# Mutating a minibinder against a cyanobacterial Nudix hydrolase domain protein

The starting design is a helical minibinder of 92 residues that sets its first and third helices against a Nudix hydrolase domain-containing protein from Cyanophyceae.

Target sequence: MKNNIMTGIFESDREIKDYIIQASLNPEHIKSNNRGERYLSYRKLTTIIGVTCYIIFNNKILILERVPSVNFGGGKWGTVSGYVDSLEIVHTSNQILRDHIIKEIQEEIGWDLDDRMTLSYCSNHSFIEPQVKIHLELFTLFISQTPPDIKLNTEHLSYKWIELAKIKSLKEITVAQFIEGLEKCNLLIPG

Starting binder: GGRPLTFAEDRALIERVDVHLQRLWELEEEIDDVRDTNPAEARRLIAEARAEIRAQRAIVREAARSREYYWKSLARVLNRSEDRLDEIEREL

Computed backbone of the complex, before any changes:
Amino acid sequence: MKNNIMTGIFESDREIKDYIIQASLNPEHIKSNNRGERYLSYRKLTTIIGVTCYIIFNNKILILERVPSVNFGGGKWGTVSGYVDSLEIVHTSNQILRDHIIKEIQEEIGWDLDDRMTLSYCSNHSFIEPQVKIHLELFTLFISQTPPDIKLNTEHLSYKWIELAKIKSLKEITVAQFIEGLEKCNLLIPG
Amino acid sequence: GGRPLTFAEDRALIERVDVHLQRLWELEEEIDDVRDTNPAEARRLIAEARAEIRAQRAIVREAARSREYYWKSLARVLNRSEDRLDEIEREL
């Protein structure tokens, strides 16, 4: 059977886990952060796997201003997102994508999920950038009551809540694929 | 019309196109390596890269009924690659 790592399109959590485990067999792809936590480095891989979460409260979507130093999307507005790269989560979790996005929510905006918040899987979104294939797993977080204060980490300069009906008109200031992912999650208002 | 492609149909087409995409990326690196010192080799490699773009565009056309954004993003990458090859060739 051909190794489907090369396609950059994944049907299941199992296929994503298999990709990460197979890529991690090469010790060149394994890095450690300052706390000794091991992660998969996508630097030399031709497929990047990420998670993205669209956060909705009171018919508004949360957008986060990315710091300018990021090569792709620097200075643009996005949402909570990150690589699927934690080897601890990959090896210990039964829900690796969900646990990754929970981790990113805590790190980027300071929230621990509670009963005001419903985290749901939406869909995936695969696309190509120069020299790399990107596969995103898309989540929504619907918030039913006033959320906690947002505490941004160093990756973001600011945040705004934007009316969901208006977000499509802001495509030019949002990161690549932001609007396309919203469409796949059925969050764009037609017309 | 016609029905959208299934996931399995999309995956099969992506597997076919990936061979050409990987080759195109290799060619683009090789062109960058030789363009300043060996223009004749750069022209030869550009011709190969254009063939890889054509092969991929044919597969993009087979995927016309797909709902996957992958194909639209690939088409844009191929257009950018072709524009860049045109620019390099003009400067040789």

Helix 1 follows a loop near the target's N-terminus. Binder F7 lies against target I9, F10 and E11, binder I14 against T7 and I9, and binder D18 and Q22 against M6. D18 also forms a salt bridge with target K133, and binder W25 meets Q131 and V132. On helix 3, binder Y69, Y70, S73, L74 and V77 line the target strand from H125 to E129.

All structures here are computed, and each change in binding reflects how a prediction rates the interface, with nothing measured. Each candidate is built on and compared with the current lead, initially the starting design.

## Candidate 1: W to F at position 25

Predicted binding is reduced. The smaller ring on helix 1 still touches target Q131 but no longer reaches V132, suggesting that tryptophan's breadth is useful here. Elsewhere, binder Q22 loses target M6, and binder V77 loses target E129. The mutation is dropped.

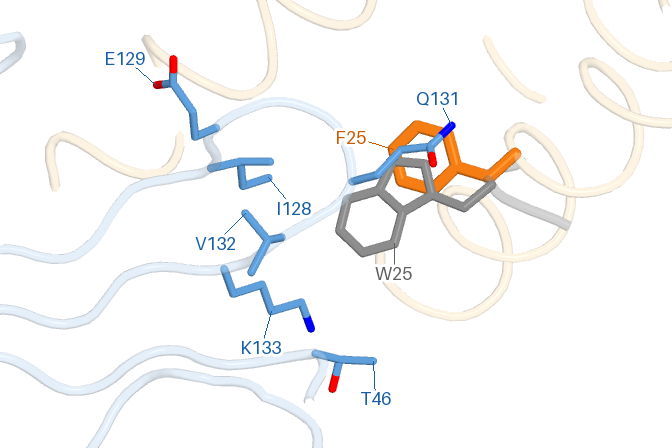
W to F at position 25, with the old side chain gray, the new one orange and target residues, including Q131 and V132, blue. Only one of the repeated predictions is pictured each time, with dashes for its possible hydrogen bonds; the description keeps to bonds found in a majority of the models.

## Candidate 2: D to K at position 18

Predicted binding is greatly reduced, and the binder cannot be placed reliably. Aspartate pairs with target K133, whereas lysine would bring two positive charges together, a likely source of the loss. The current lead stands.

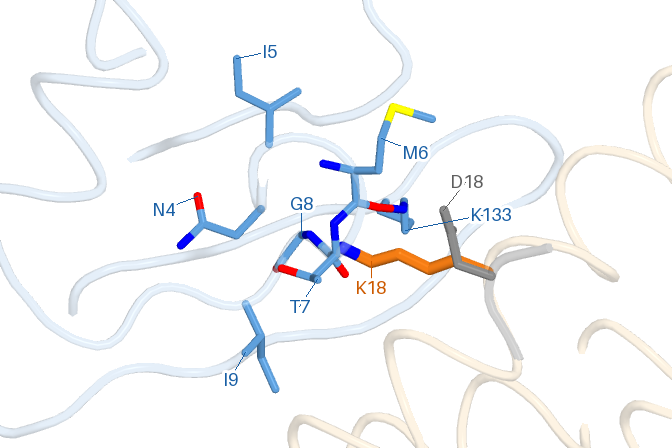
D to K at position 18, overlaid on the earlier pose near target M6 and K133.

## Candidate 3: Y to F at position 69

Removing this hydroxyl on helix 3 reduces predicted binding. The ring stays against target H125, Q177 and E180 but loses F127, while binder E15 gains a hydrogen bond to target N3. The hydroxyl may help seat the ring against the strand, and Y69 stays.

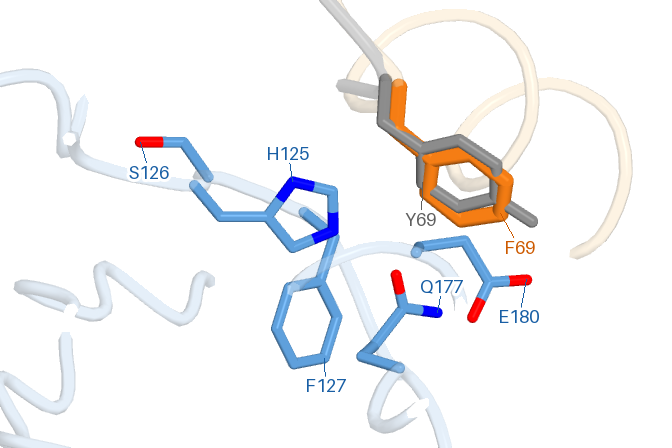
Y to F at position 69, beside target H125, F127, Q177 and E180.

## Candidate 4: L to M at position 21, W to K at 25, Y to K at 69, S to Q at 73

Together these greatly reduce predicted binding, leaving no dependable model of the complex. Lysines replace the rings that cover target V132 and F127, and glutamine enlarges a small residue facing the strand. Binder L21 only grazes the target beforehand. This candidate cannot separate the four effects, and none of it is kept.

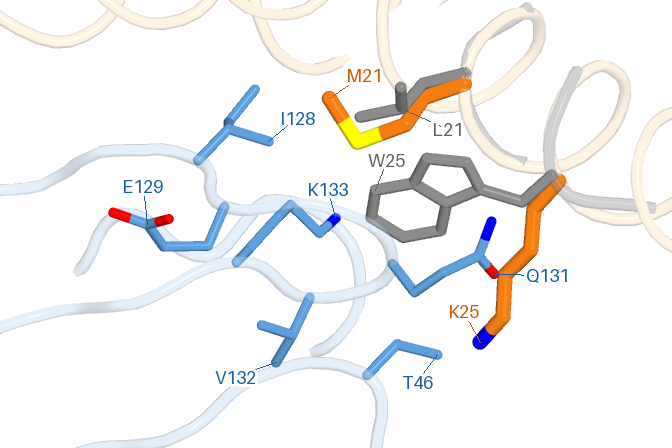
W to K at position 25 and L to M at 21, overlaid on the earlier pose near target I128, Q131, V132 and K133.

## Candidate 5: Q to E at position 22, W to P at 25, S to E at 73, V to P at 77

Predicted binding is sharply reduced, and the binder's placement is uncertain. The original residues touch target M6 and the stretch from F127 to V132. Proline lacks the backbone NH that a helix uses for hydrogen bonding, so both contact helices may be distorted, though the glutamates could also contribute. The set is discarded.

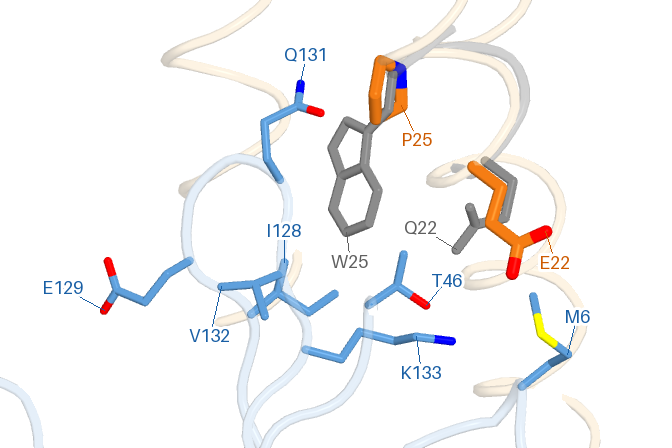
W to P at position 25 and Q to E at 22, overlaid on the earlier pose near target M6, Q131 and V132.

## Candidate 6: S to Q at position 73

This mutation alone greatly reduces predicted binding, and no reliable pose emerges. Binder S73 sits against target F127 and hydrogen-bonds to the backbone of I128, in a space that is probably too tight for glutamine. That could be enough to explain candidate 4, without showing its other mutations to be harmless. S73 stays.

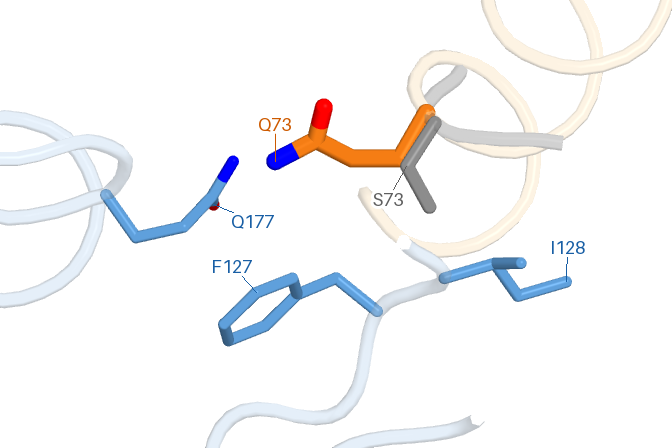
S to Q at position 73, overlaid on the earlier pose near target F127, I128 and Q177.

## Candidate 7: I to Q at position 14, W to N at 25, L to W at 74, V to L at 77

The result is a large reduction in predicted binding, with no trustworthy placement. On helix 1, polar amides replace hydrophobic groups facing target I9 and V132. On helix 3, two residues against target I128 grow. Lost packing and crowding are both plausible, and the current lead is retained.

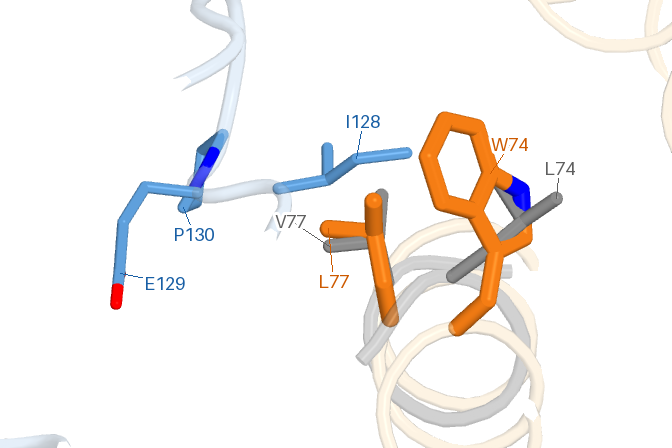
V to L at position 77 and L to W at 74, overlaid on the earlier pose near target I128, E129 and P130.

## Candidate 8: F to M at position 7, E to Y at 15, W to N at 25, Y to Q at 69

Predicted binding is greatly reduced, and the complex is too uncertain to interpret. The binder gives up its rings against target F10, V132 and F127 while adding one near T7. Losing so much aromatic surface may be the cause, but no single mutation can be blamed. None is carried forward.

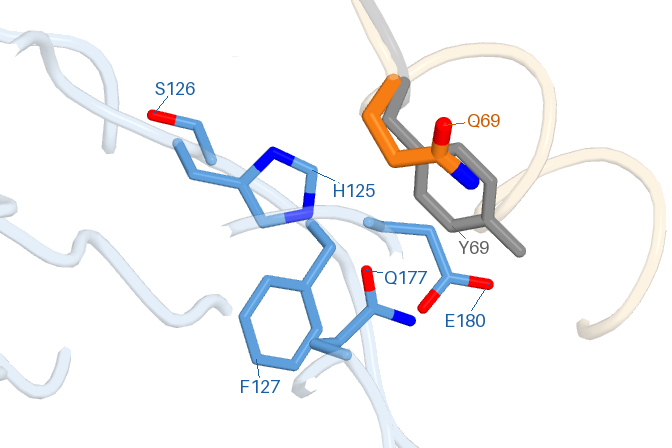
Y to Q at position 69, overlaid on the earlier pose near target H125, F127, Q177 and E180.

## Candidate 9: F to V at position 7, D to G at 18, E to K at 28, E to M at 68

This set strongly reduces predicted binding and leaves the pose in doubt. It removes the acidic partners of target K133, Q131 and K184 and shrinks the side chain against I9 and F10. Glycine may also loosen helix 1. Any of these could matter, and all are dropped.

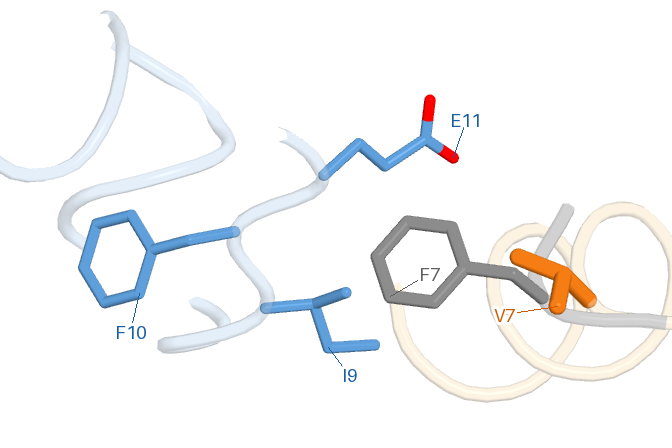
F to V at position 7, beside target I9, F10 and E11.

## Candidate 10: W to R at position 25, E to R at 26, S to H at 73, S to R at 81

Predicted binding is reduced, and the binder docks differently. Binder H73 sits away from the strand, hydrogen-bonding to target E15 and the backbone of I9, while binder R81 gains a salt bridge with target E11. Binder R25 only brushes the target, and position 26 still has no lasting contact. The new interactions apparently do not make up for the old ones, so the current lead stands.

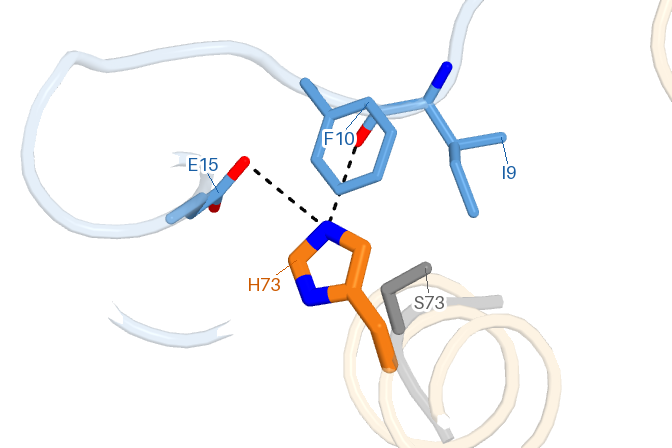
S to H at position 73, with the earlier binder overlaid on this candidate's pose near target I9, F10 and E15.

## Candidate 11: L to M at position 21, T to S at 37, V to I at 77, R to E at 80

Predicted binding is improved. Binder M21 settles against target I128 and K133, which leucine only grazes. Binder I77 keeps valine's contacts with target I128 and E129 and extends to P130. Neither S37 nor E80 engages the target consistently, though the former R80 lightly touches E129 and P130. Binder Y70 gains contact with target K133, and the salt bridge from binder E68 to target K184 disappears.

Fuller packing at 21 and 77 is a reasonable explanation, but neither mutation is tested alone. All four pass into the new lead.

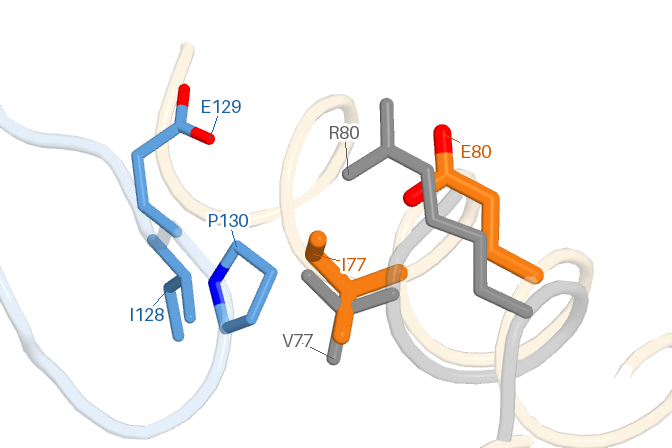
V to I at position 77 and R to E at 80, beside target I128, E129 and P130.

## Candidate 12: D to N at position 18

The neutral amide improves predicted binding. The salt bridge to target K133 becomes a hydrogen bond, and N18 also touches target I5 and hydrogen-bonds to the backbone of M6. Binder M21 and Q22 now meet I5 too, with Q22 bonding to its backbone.

Unlike aspartate, asparagine's side chain both donates and accepts hydrogen bonds, which may let it link the target's N-terminal loop to K133. This candidate becomes the current lead.

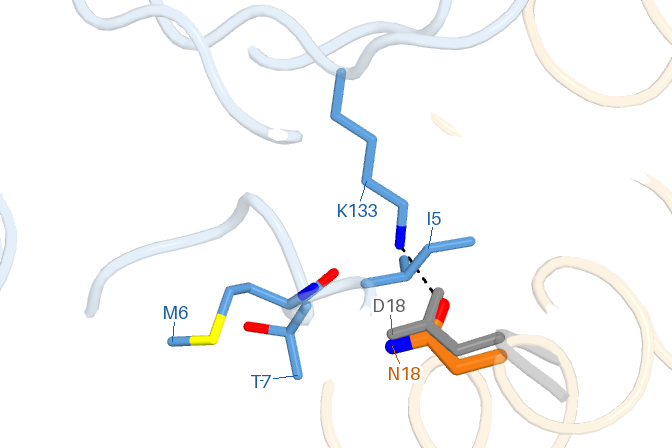
D to N at position 18, beside target I5, M6, T7 and K133.

## Candidate 13: I to F at position 14

Predicted binding is greatly reduced. F14 keeps target T7 and I9 and adds K133, and binder R11 and Y70 also gain contacts. However, binder N18, a helical turn away, loses its hold on target I5, M6 and K133. The bulky ring seems to disrupt a network worth more than the added packing, and I14 stays.

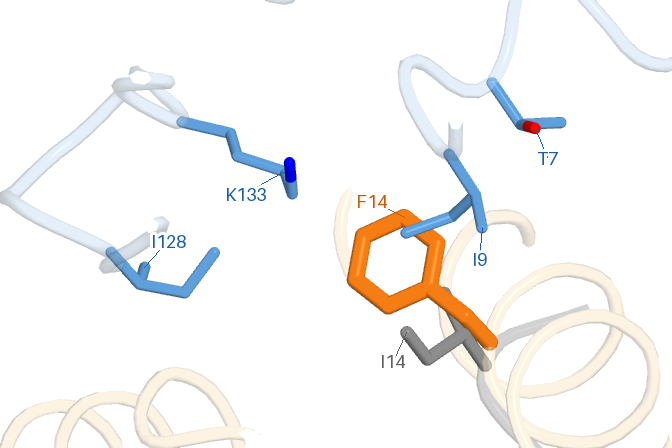
I to F at position 14, beside target T7, I9, I128 and K133.

## Candidate 14: N to D at position 18, W to K at 25, S to N at 73, R to D at 76

These mutations sharply reduce predicted binding, and no convincing complex forms. In the current lead, W25 touches target I5, T46, Q131 and V132, and R76 forms a salt bridge with target E129. The candidate removes that ring, reverses that charge, enlarges S73 and undoes the gain at 18. Earlier leads dock with D18, so that reversal is unlikely to be the whole cause. Nothing is kept.

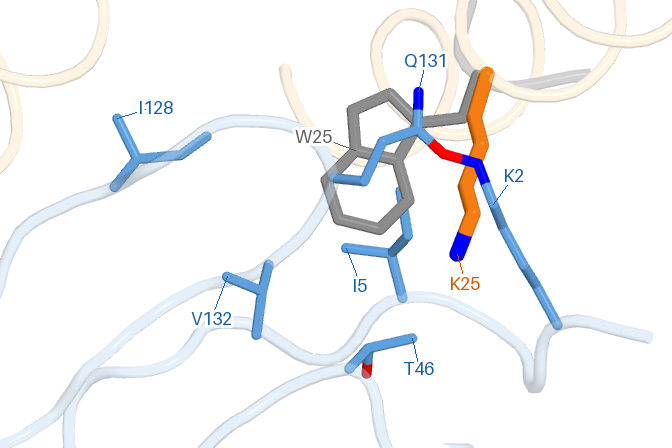
W to K at position 25, overlaid on the earlier pose near target I5, T46, Q131 and V132.

## Candidate 15: M to Y at position 21

A large reduction in predicted binding follows, with the binder's position unresolved. Flexible methionine fits between target I5 and K133, where a rigid, wider ring probably cannot. M21 is retained.

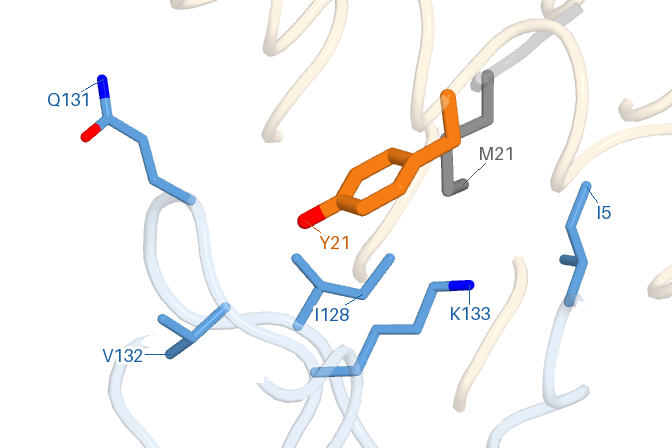
M to Y at position 21, beside target I5, I128 and K133.

## Candidate 16: D to S at position 10, E to D at 15, E to K at 68, Y to L at 70

Predicted binding is greatly reduced, and the binder moves to another surface. Binder Y70 hydrogen-bonds to target K133 and, backbone to backbone, to S126, whereas L70 lies against target I21, L25 and H91. The other three positions start with only marginal contacts. Afterward, the binder's loop residue K68 bonds to the backbone of target T92, D15 skims target R38, and S10 has no stable partner. Losing tyrosine may release the original pose, but its effect is not isolated. The current lead stands.

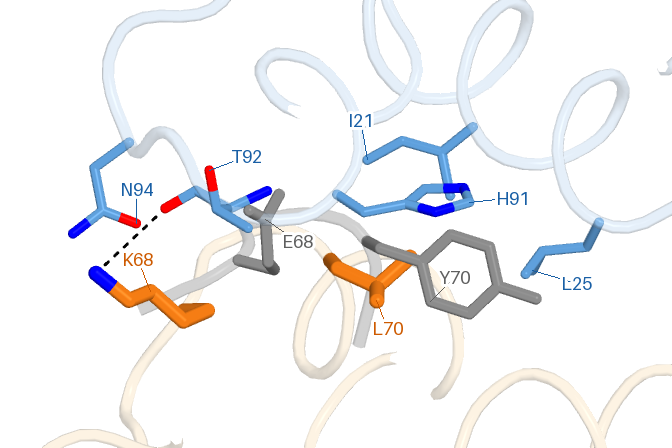
Y to L at position 70 and E to K at 68, with the earlier binder overlaid on this candidate's pose near target I21, L25, H91 and T92.

## Candidate 17: E to A at position 15

Predicted binding is strongly reduced, and docking becomes unreliable. In the current lead, this helix 1 glutamate makes only glancing contact with target T7, so the contacts do not explain the result. Binder E15 stays.

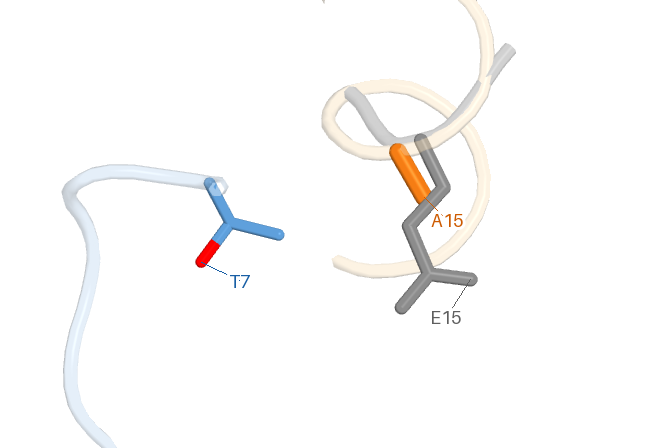
E to A at position 15, overlaid on the earlier pose near target T7.

## Candidate 18: F to Y at position 7, W to F at 25, S to W at 73, E to V at 80

The combination greatly reduces predicted binding and yields no credible pose. Tryptophan at 73 probably crowds target F127 and I128, and F25 is already unfavorable in candidate 1. Y7 adds a hydroxyl near target I9 to E11, while V80 replaces a residue with no regular target partner. Their individual shares are unknown, and all are dropped.

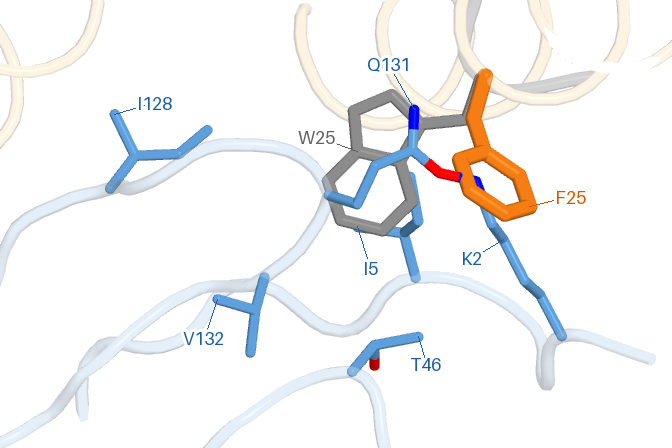
W to F at position 25, overlaid on the earlier pose near target I5, T46, Q131 and V132.

## The final design

Candidate 12 is the best overall, with predicted binding greatly improved over the start and a confidently modelled interface. It carries D to N at position 18, L to M at 21, T to S at 37, V to I at 77 and R to E at 80.

Final binder: GGRPLTFAEDRALIERVNVHMQRLWELEEEIDDVRDSNPAEARRLIAEARAEIRAQRAIVREAARSREYYWKSLARILNESEDRLDEIEREL

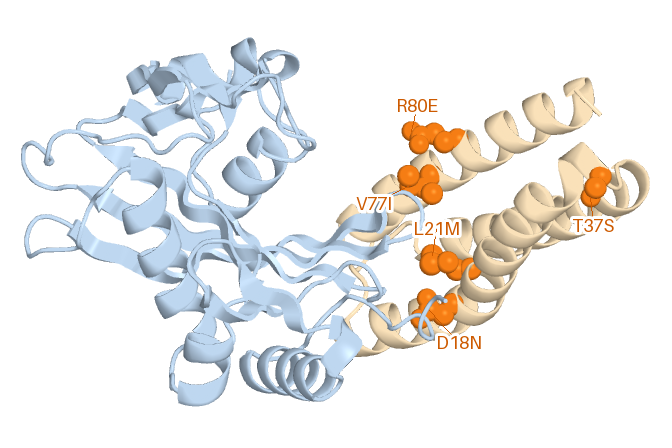
The final complex, with the target pale blue, the binder pale orange and side chains that differ from the start as orange spheres.

## What this target wants from a binder

The predictions favor a binder that holds both the target's N-terminal loop and its H125 to K133 segment. On helix 1, that means an aromatic F7 against target I9 to E11, a compact hydrophobic I14, a flexible M21 beside target I5 and K133, and a broad W25 reaching V132. At 18, a neutral amide that bonds to both the target's M6 backbone and K133 is preferred to either charge tested. Binder R11, Q22 and E28 add polar contacts.

On helix 3, the favored design has tyrosines at 69 and 70, a small serine at 73 bonding to the strand's backbone, hydrophobic L74 and I77 over target I128, and R76 paired with target E129. Support for F7, Y70, L74, R76 and I77 rests on contacts and combined mutations, so it is less direct.

The predictions argue against bulky rings at 14 and 21, lysine at 18, a smaller ring at 25, loss of the hydroxyl at 69 and larger side chains at 73. They also disfavor trimming binder E15 to alanine, so a residue with little visible contact is not necessarily free to change.